# Side-chain changes in an antibody Fv directed at a DUF2195 protein

A protein surface that mixes polar and nonpolar groups across strands and loops poses a chemical problem: a binder must cover the nonpolar parts while replacing the hydrogen bonds that the polar parts make with water. The target here is a DUF2195 domain-containing protein from Advenella, possibly a single domain of it.

Target sequence: MKKSIICPIMLLALVHGQALAHNVSLNIHNTLSACVAIYIRDTSIHANMLLANTVFQLRKPIGECGCRSALVSYDSVTIVNTAPQVLQNGLIGISKSGNKTLALASEQALVTDRQIQLQFRCAPAL

Starting Fv, comprising VH and VL: VH: EVQLQQSGPELVKPGASVKISCKASGYIFLFYYINWVKQSHGKNLEWIGLIYPLDGSTRYNQKFKGKATLTVDKSSRTAYMELLSLTSEDSAVYYCARLFTNSEQFHVWGAGTTVTVSS VL: DIQMTQTTSSLSASLGDRVTISCRASQDIFGDVHWYQQKPDGTVNLLIFYADNLQSGVPSRFSGSGSGTDYSLTISNLEQEDIATYFCQQNLNNIATFGGGTKLEIK

Folding the sequences together gives this model.
């Protein structure tokens, strides 16, 4: 189904980090930006899951940003009734630059007409 | 409509403190940093710091540590900056802003709060 | 700290001219530079984000370029409304730094 409510402003911003994603507003909260640049190349729906094709450009080892390992934690978060709700989370290894596909939501319906923040931080020490 | 509404101008005496506010509307307050910026004499912009409303974490420009304190009230979607031990060098226009940090569709600056420190 | 330097503090040009405003970072910022326009009334607007992306609603006569430590804002076909001060800003590691600003006057 093609959504007619995609505005030019949202499309321009999403084209920089997303391609052709329907009615999904997505931004990144990256606490490691001095060590790794993180971009959304595009988003896609696969088996009713929302995925993000994400580029990681390592500038220096993430230990120099306070991480205790080469693991980064991500959360896909939305706001429901003024409270944050985690849609997906995971750990990813960042020892070199590369691309990774991240799950943002297990069902497309969970993100319809919602804003999503994709949050990146050092993995917990344990 | 995305807006940052700042409190009105302040005329204060040296040595006093002032707390200025920045009320957000039209977007998800919890998701975005609120930055504070000082502009002296209509010229240089100096970044004071930021606060992340979701968890209350802050970062400060070293120059402003001990001078500025940033807080939020999640329920009223309002950010605050308190300036301490005011001197004439603190007279400036202070902005709250969402600075562009990635491919966000929106940026927004408040209209500014003029603080005048005068004996 | 990363310092951002705009060597030209003021610039005078004629309507219809093409001007370029430069900004240099003290270290590689990987294109993490944004350009703001501050009108004489104090209103601040984003023009360019991530070095070369035009913000929605900004006229196409504005463009950005650069890489590494050297970045620029170009304004083609100057109009009266372009009278403003232009700032570059980096936000690497969530620590913002502004250039000193370039005041544009139209003669």
């Amino acid at each position: 189904m093609k959504k007619s409510i995609i505005c030019p402003i949202m499309l321009l911003a999403l084209v920089h980090g997303q391609a052709l994603a329907h009615n999904v507003s997505l931004n990144i909260h990256n606490t490691l930006s001095a060590c790794v640049a993180i971009y959304i190349r595009d988003t896609s729906i696969h088996a009713n899951m929302l995925l993000a094709n994400t580029v990681f450009q390592l500038r220096k080892p993430i230990g120099e940003c306070g991480c205790r390992s080469a693991l980064v934690s991500y959360d896909s978060v939305t706001i429901v009734n003024t409270a944050p709700q985690v849609l997906q989370n995971g750990l990813i290894g960042i020892s070199k630059s590369g691309n990774k596909t991240l799950a943002l939501a297990s069902e497309q319906a969970l993100v319809t007409d919602r804003q999503i923040q994709l949050q990146f931080r050092c993995a917990p020490a344990l | 409509e995305v807006q940052l509404q700042q409190s009105g101008p302040e005329l204060v005496k040296p040595g006093a403190s002032v707390k200025i506010s920045c009320k957000a509307s039209g977007y998800i307050f919890l998701f975005y940093y609120i930055n504070w910026v000082k502009q002296s004499h209509g010229k240089n912009l100096e970044w004071i710091g930021l606060i992340y409303p979701l968890d209350g974490s802050t970062r400060y420009n070293q120059k402003f540590k001990g001078k500025a304190t940033l807080t939020v009230d999640k329920s009223s979607r309002t950010a605050y900056m308190e300036l301490l031990s005011l001197t004439s060098e603190d007279s400036a226009v202070y902005y709250c802003a969402r600075l562009f940090t990635n491919s966000e569709q929106f940026h927004v600056w408040g209209a500014g709060t003029t603080v005048t420190v005068s004996s | 700290d990363i310092q951002m330097t705009q060597t030209t503090s003021s610039l005078s040009a004629s309507l219809g001219d093409r001007v370029t405003i430069s900004c240099r970072a003290s270290q590689d910022i990987f294109g993490d530079v944004h350009w703001y326009q501050q009108k004489p009334d104090g209103t601040v607007n984003l023009l360019i984000f991530y070095a070369d992306n035009l913000q929605s609603g900004v006229p196409s006569r504005f463009s950005g370029s650069g890489s590494g430590t050297d970045y620029s804002l170009t304004i083609s076909n100057l109009e009266q409304e372009d009278i403003a001060t232009y700032f570059c800003q980096q936000n690497l590691n969530n620590i913002a730094t502004f250039g000193g600003g370039t005041k544009l006057e139209i003669k």

All structures and outcomes are computed, so each change in binding is a prediction rather than a measurement. Residues are numbered sequentially along each chain, without an antibody numbering scheme. Each mutant is compared with the parent sequence, meaning the best design up to that point. The starting design has no reliably predicted binding mode.

## Arginine in place of VH Glu104, phenylalanine in place of VL Leu92

The first mutant reverses a charge in CDR-H3 and adds an aromatic ring to CDR-L3, at positions with no assignable contacts. It ranks lower than the parent sequence. Its placement is also uncertain, leaving the result unexplained.

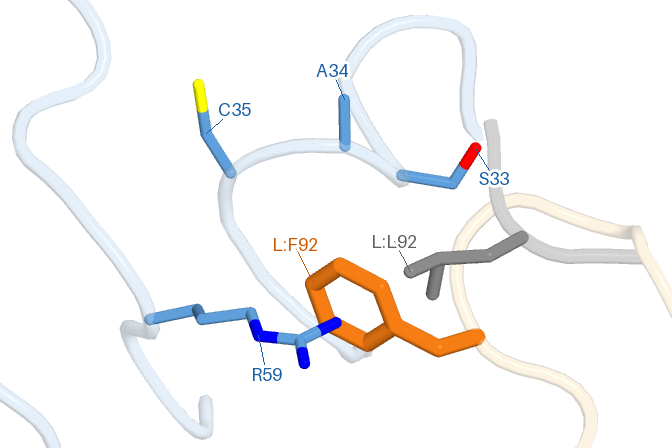
Phenylalanine in place of VL Leu92 near target Ser33, Ala34, Cys35 and Arg59, with the old side chain gray, the new one orange and target residues blue. Here and below, any dashes link polar atoms that lie close in one sampled model; a bond that most other predictions lack is treated as absent in the text.

## Lysine in place of VL Asn93

A long, positively charged side chain replaces a short CDR-L3 amide whose partners are unknown. The mutant comes out behind in the prediction, and no dependable structure shows why.

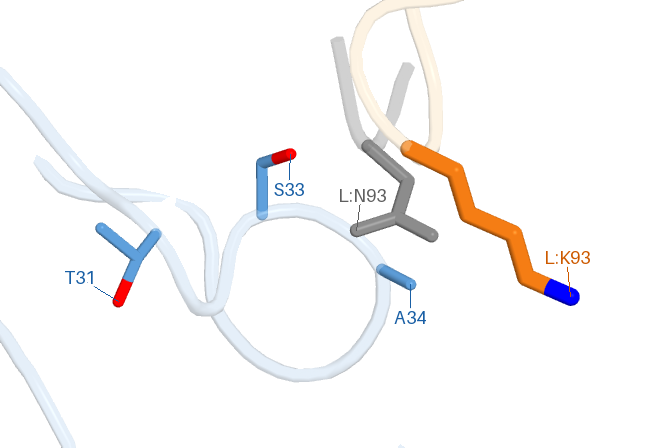
Lysine in place of VL Asn93, with target Thr31, Ser33 and Ala34.

## Serine in place of VH Tyr52

Serine keeps a hydroxyl but removes the ring from this CDR-H2 position, where contacts are undefined. The mutant is a poorer predicted binder. The ring may be useful, although the complex remains too uncertain to tell.

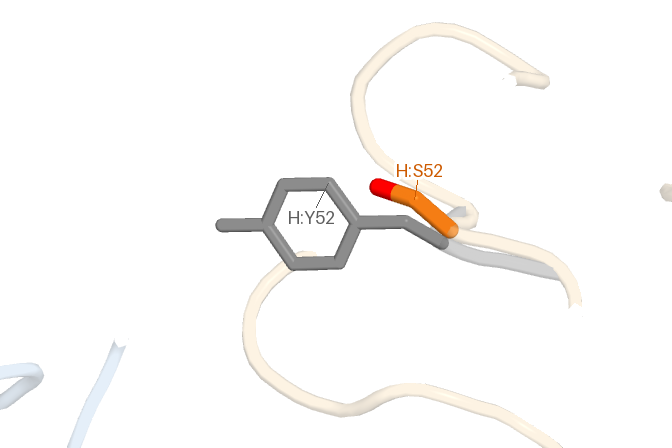
Serine in place of VH Tyr52, with the old binder laid onto the new pose and no target residue near enough to draw.

## Aspartate in place of VH Tyr52, proline in place of VL Asn94

The same tyrosine becomes a small acid, while proline constrains the CDR-L3 backbone. Neither original residue has established partners. The pair ranks lower, again without a settled binding mode, and the two effects cannot be separated.

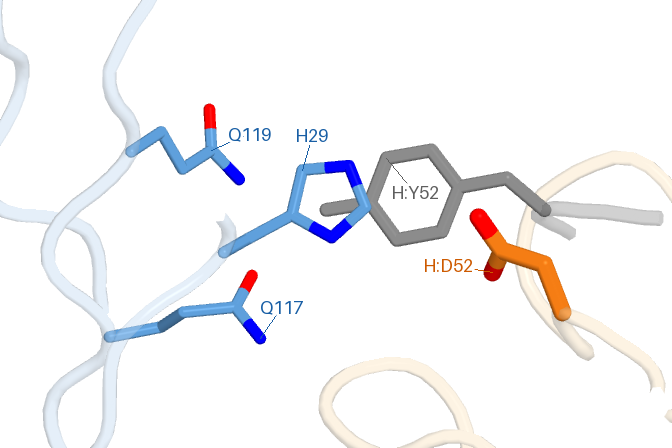
Aspartate in place of VH Tyr52, with target His29, Gln117 and Gln119.

## Valine in place of VH Phe31 and VH Gln105

Small, branched side chains replace a CDR-H1 ring and a CDR-H3 amide, neither with known contacts. Together they are predicted to be damaging. The Fv still cannot be placed reliably, so the cause is unclear.

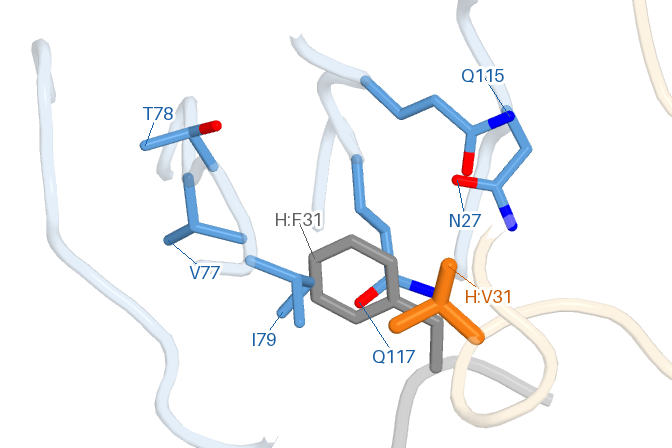
Valine in place of VH Phe31, with target residues including Val77, Ile79 and Gln117.

## Valine in place of VH Phe31, asparagine in place of VH Tyr33

This mutant removes two CDR-H1 rings whose contacts are unresolved. It comes out behind in the prediction and offers no trustworthy interface to interpret. The parent sequence is still the starting design.

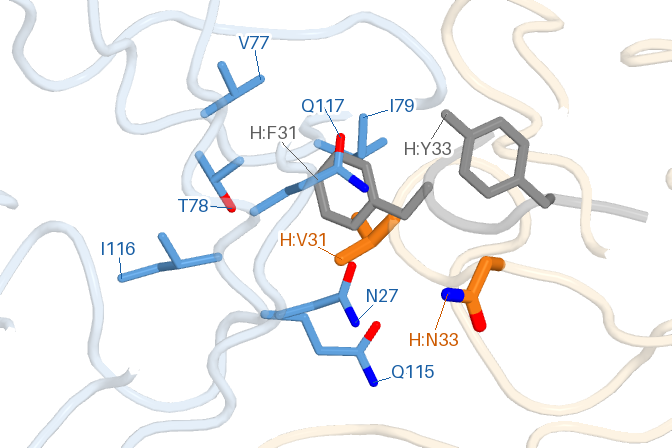
Valine in place of VH Phe31 and asparagine in place of VH Tyr33, with target residues including Asn27, Ile79 and Gln117.

## Tyrosine in place of VH Asp55 and VL Phe30

An acid in CDR-H2 becomes aromatic, and a ring in CDR-L1 gains a hydroxyl. Neither has a defined partner beforehand. The mutant is a better predicted binder and becomes the parent sequence.

A credible binding mode now emerges, in which VH Tyr55 hydrogen-bonds to target Gln119 and VL Tyr30 lies against target Arg59. Tyrosine plausibly suits both, since it can reach an amide and offer a flat face to arginine, but neither change can be credited alone.

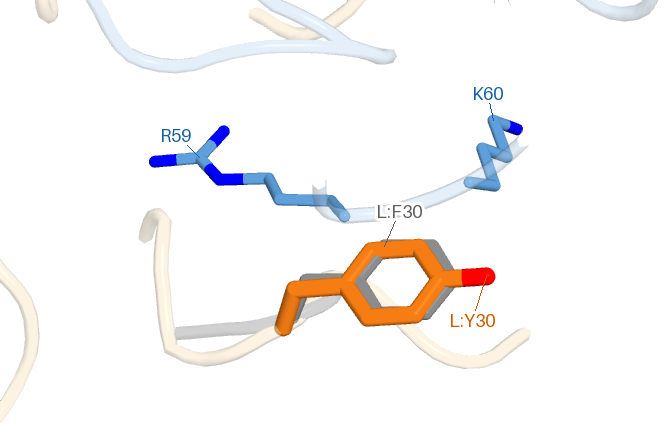
Tyrosine in place of VL Phe30, with target Arg59 and Lys60 and the old binder laid onto the new pose.

## Proline in place of VL Tyr50

This CDR-L2 tyrosine makes no persistent contact with the target. Its replacement is predicted to be advantageous and is carried forward. Proline makes no lasting contact either, so any benefit is presumably indirect, perhaps through loop shape.

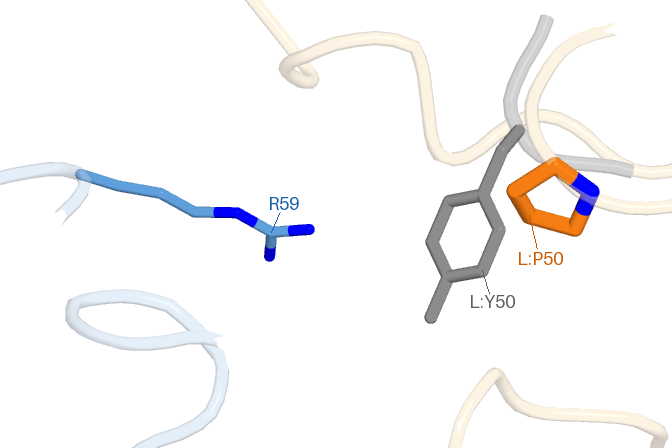
Proline in place of VL Tyr50, with target Arg59.

## Threonine in place of VH Tyr55, glycine in place of VL Leu92

VH Tyr55 hydrogen-bonds to target Gln119, and VL Leu92 rests on target Ala34. Shortening both is predicted to destabilize the complex severely, and the binding mode becomes uncertain. Threonine may be too short to reach the glutamine, and glycine has no side chain to pack, but their shares are unknown.

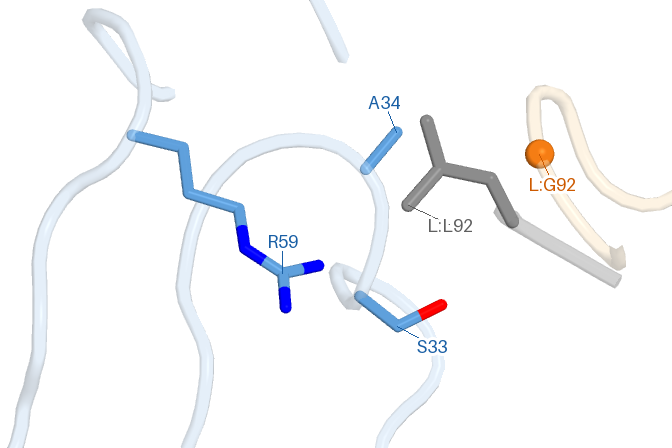
Glycine in place of VL Leu92, laid onto the earlier design's pose, with target Ser33, Ala34 and Arg59.

## Aspartate in place of VH Tyr52

In the present parent sequence, VH Tyr52 lies against target His29 and hydrogen-bonds to target Gln117 and Gln119. Aspartate, now tested alone, ranks far lower. No reliable placement survives, probably because a short side chain cannot both cover the histidine and reach the glutamines.

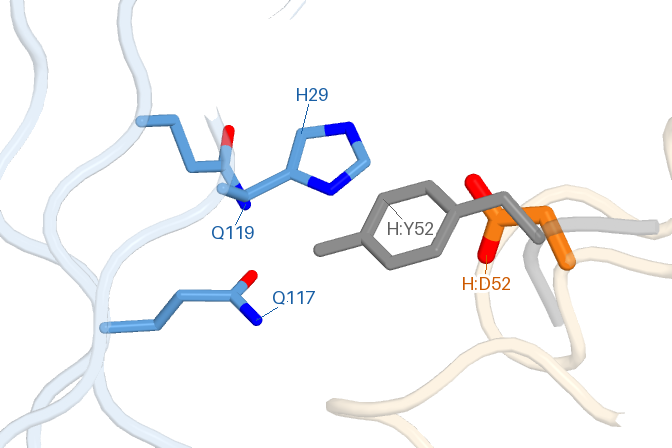
Aspartate in place of VH Tyr52, with target His29, Gln117 and Gln119.

## Tyrosine in place of VH Phe31, methionine in place of VL Asn93

VH Phe31 packs against target Val77, Thr78, Ile79, Gln115 and Gln117, with a backbone hydrogen bond to the last. VL Asn93 touches target Ala34 and makes a backbone hydrogen bond to target Ser33. The double mutant is a much poorer predicted binder, with no dependable binding mode. The added hydroxyl may crowd a close fit, or methionine may disturb the contact with the target loop.

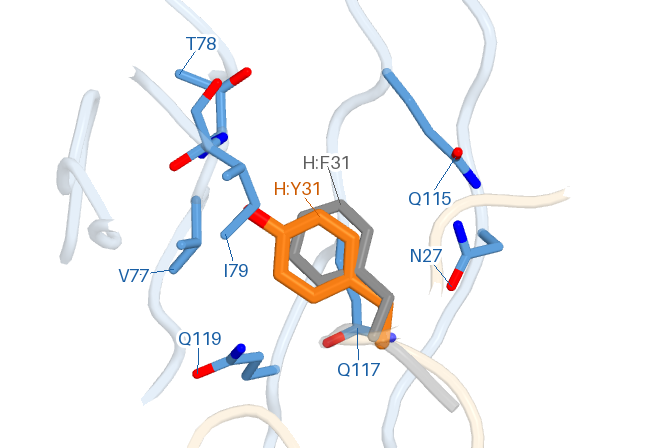
Tyrosine in place of VH Phe31, laid onto the earlier design's pose, with target residues including Val77, Ile79 and Gln117.

## Leucine in place of VH Tyr52, proline in place of VH Asn102

VH Tyr52 engages target His29 and two glutamines, while VH Asn102 in CDR-H3 packs against and hydrogen-bonds to target Tyr39. The mutant comes out far behind in the prediction.

The Fv shifts, leucine only grazes target His29, and proline has no stable partner. New hydrogen bonds from VH Tyr33 to target His29 and from VL Asn93 to the target Ala34 backbone evidently do not compensate. Losing both polar side chains is a likely cause.

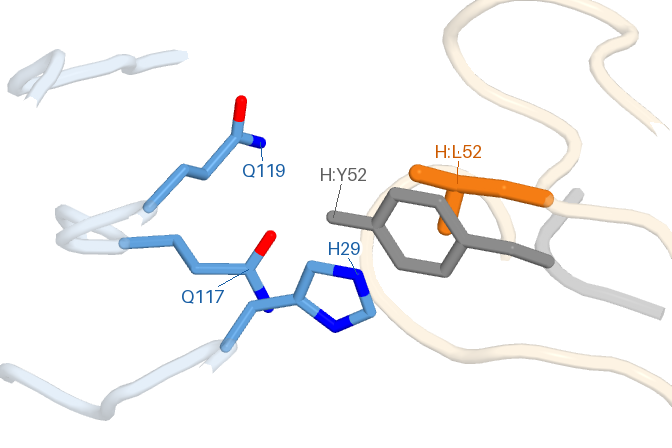
Leucine in place of VH Tyr52, with target His29, Gln117 and Gln119.

## Aspartate in place of VH Tyr33

The ring of VH Tyr33 rests against target His29. Replacing it is predicted to stabilize the complex greatly, and this mutant becomes the parent sequence.

Aspartate hydrogen-bonds to the histidine, whose imidazole is a natural partner for a carboxylate. Packing also appears between VH Phe31 and target Ile116, VL Leu92 and target Ser33, and VL Asn93 and target Thr31, suggesting that the Fv seats more closely. Small size alone may not suffice, as asparagine here ranked lower, though alongside another change and in an earlier background.

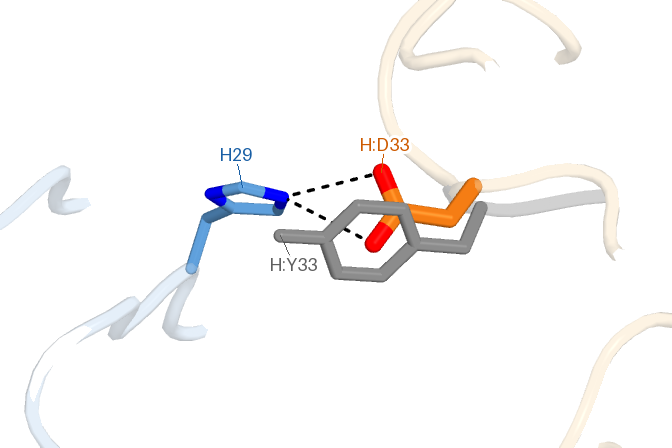
Aspartate in place of VH Tyr33, with target His29.

## Threonine in place of VH Ile28, serine in place of VL Asn53

VH Ile28 in CDR-H1 packs against target Gln115, whereas VL Asn53 in CDR-L2 has no regular partner. The mutant ranks higher, and both changes are retained.

Threonine hydrogen-bonds to target Gln115, serine makes no consistent contact, and VL Asn93 loses its packing against target Thr31. Matching a hydroxyl to an amide is a plausible source of the gain, although the threonine is not tested alone.

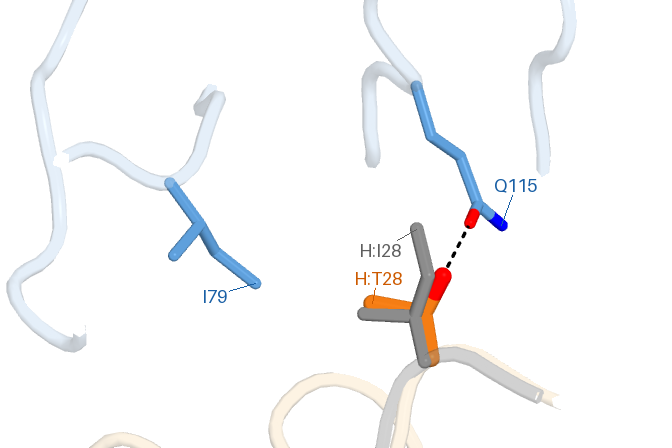
Threonine in place of VH Ile28, with target Ile79 and Gln115.

## Tyrosine in place of VH Phe31

VH Phe31 now packs across target Val77 to Ile79 and Gln115 to Ile116 and Gln117. Adding only a hydroxyl is predicted to be damaging.

Tyrosine hydrogen-bonds to the backbone of target Val77 and Gln115, and VL Gln27 gains a hydrogen bond to target Lys60. However, the ring no longer packs against target Val77, Thr78 or Ile116. Close nonpolar fit appears to be worth more here than added hydrogen bonds.

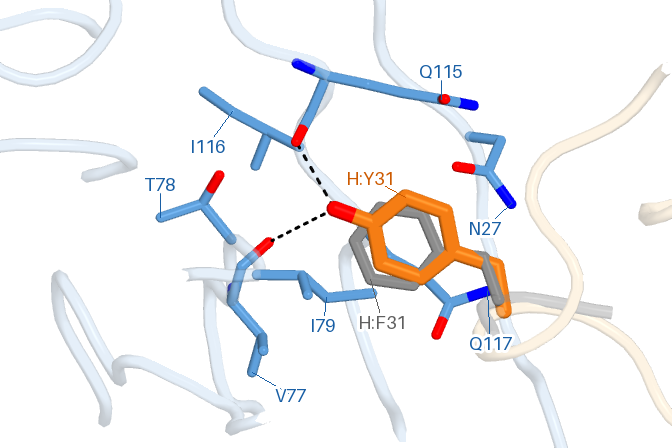
Tyrosine in place of VH Phe31, with target residues including Val77, Thr78, Gln115 and Ile116.

## Tyrosine in place of VH Phe31, phenylalanine in place of VL Tyr30

The same hydroxyl is added to the closely packed VH Phe31, and one is removed from VL Tyr30, which lies against target Arg59. The mutant ranks far lower.

The Fv moves, leaving VH Tyr31 against only target Ile79 and Gln115 and bringing VL Phe30 onto target Tyr39, Val55 and Gln57. The predicted loss exceeds that for VH Tyr31 alone, suggesting that the VL hydroxyl helps maintain the orientation.

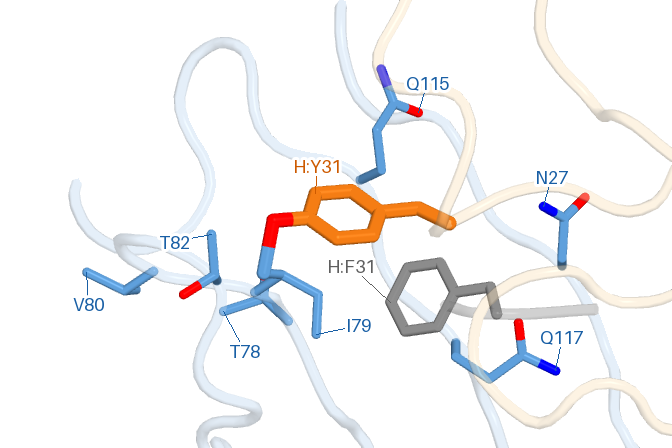
Tyrosine in place of VH Phe31, with target residues including Ile79, Gln115 and Gln117.

## Isoleucine in place of VH Phe31, asparagine in place of VL Asp32

VH Phe31 covers the patch around target Ile79, and VL Asp32 in CDR-L1 forms a salt bridge with target Arg59. The changes are predicted to destabilize the complex severely, and the Fv can no longer be placed with confidence. Isoleucine lacks the broad ring and asparagine lacks the charge, so either or both may be responsible.

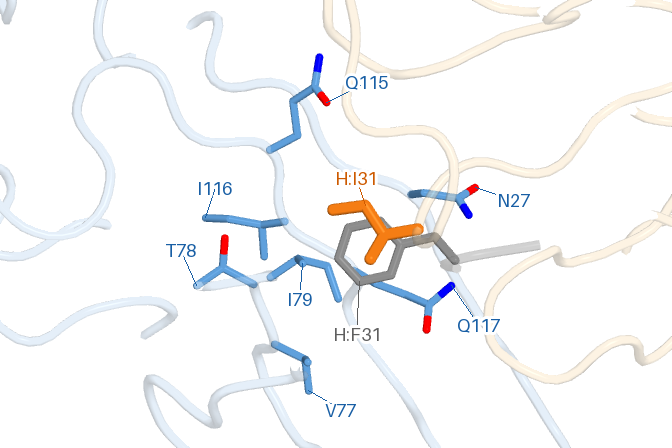
Isoleucine in place of VH Phe31, with target residues including Val77, Ile79 and Gln117.

## What the target wants from a binder

The best design carries VH Thr28, Asp33 and Tyr55 with VL Tyr30, Pro50 and Ser53. It ranks far higher than the starting design, and its interface is confidently predicted.

Final sequence: VH: EVQLQQSGPELVKPGASVKISCKASGYTFLFYDINWVKQSHGKNLEWIGLIYPLYGSTRYNQKFKGKATLTVDKSSRTAYMELLSLTSEDSAVYYCARLFTNSEQFHVWGAGTTVTVSS VL: DIQMTQTTSSLSASLGDRVTISCRASQDIYGDVHWYQQKPDGTVNLLIFPADSLQSGVPSRFSGSGSGTDYSLTISNLEQEDIATYFCQQNLNNIATFGGGTKLEIK

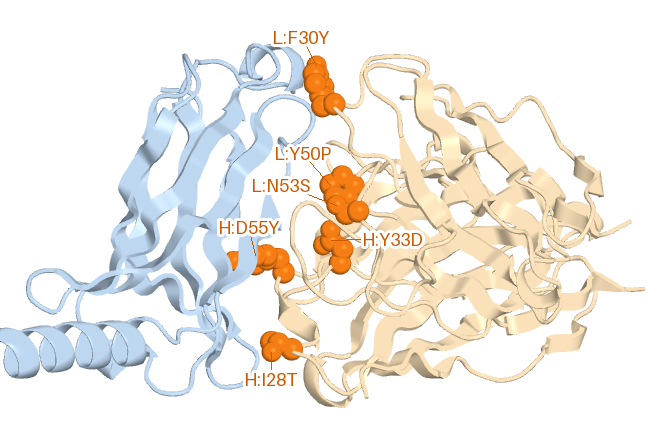
The whole final complex, with the target pale blue, the binder pale orange and side chains that differ from the start as orange spheres.

On VH, the predictions favor phenylalanine at position 31, against the target strands bearing Val77 to Ile79 and Gln115 to Gln117. Around it they favor polar partners: aspartate at 33 for target His29, tyrosine at 52 for that histidine and target Gln117 and Gln119, and, with less direct evidence, tyrosine at 55 for target Gln119 and threonine at 28 for target Gln115. VH Leu30, Tyr32, Leu54 and Lys74 also make contacts but are untested.

On VL, the predictions favor tyrosine at 30 and an acid at 32 beside target Arg59, with Leu92 and Asn93 against the target loop from Leu32 to Ala34, although most of this evidence comes from paired changes. Proline is preferred to tyrosine at VL position 50, for reasons the contacts do not reveal.

The predictions argue against shrinking VH Tyr52, against enlarging or shrinking VH Phe31, and against adding hydrogen bonds at that position at the expense of its packing.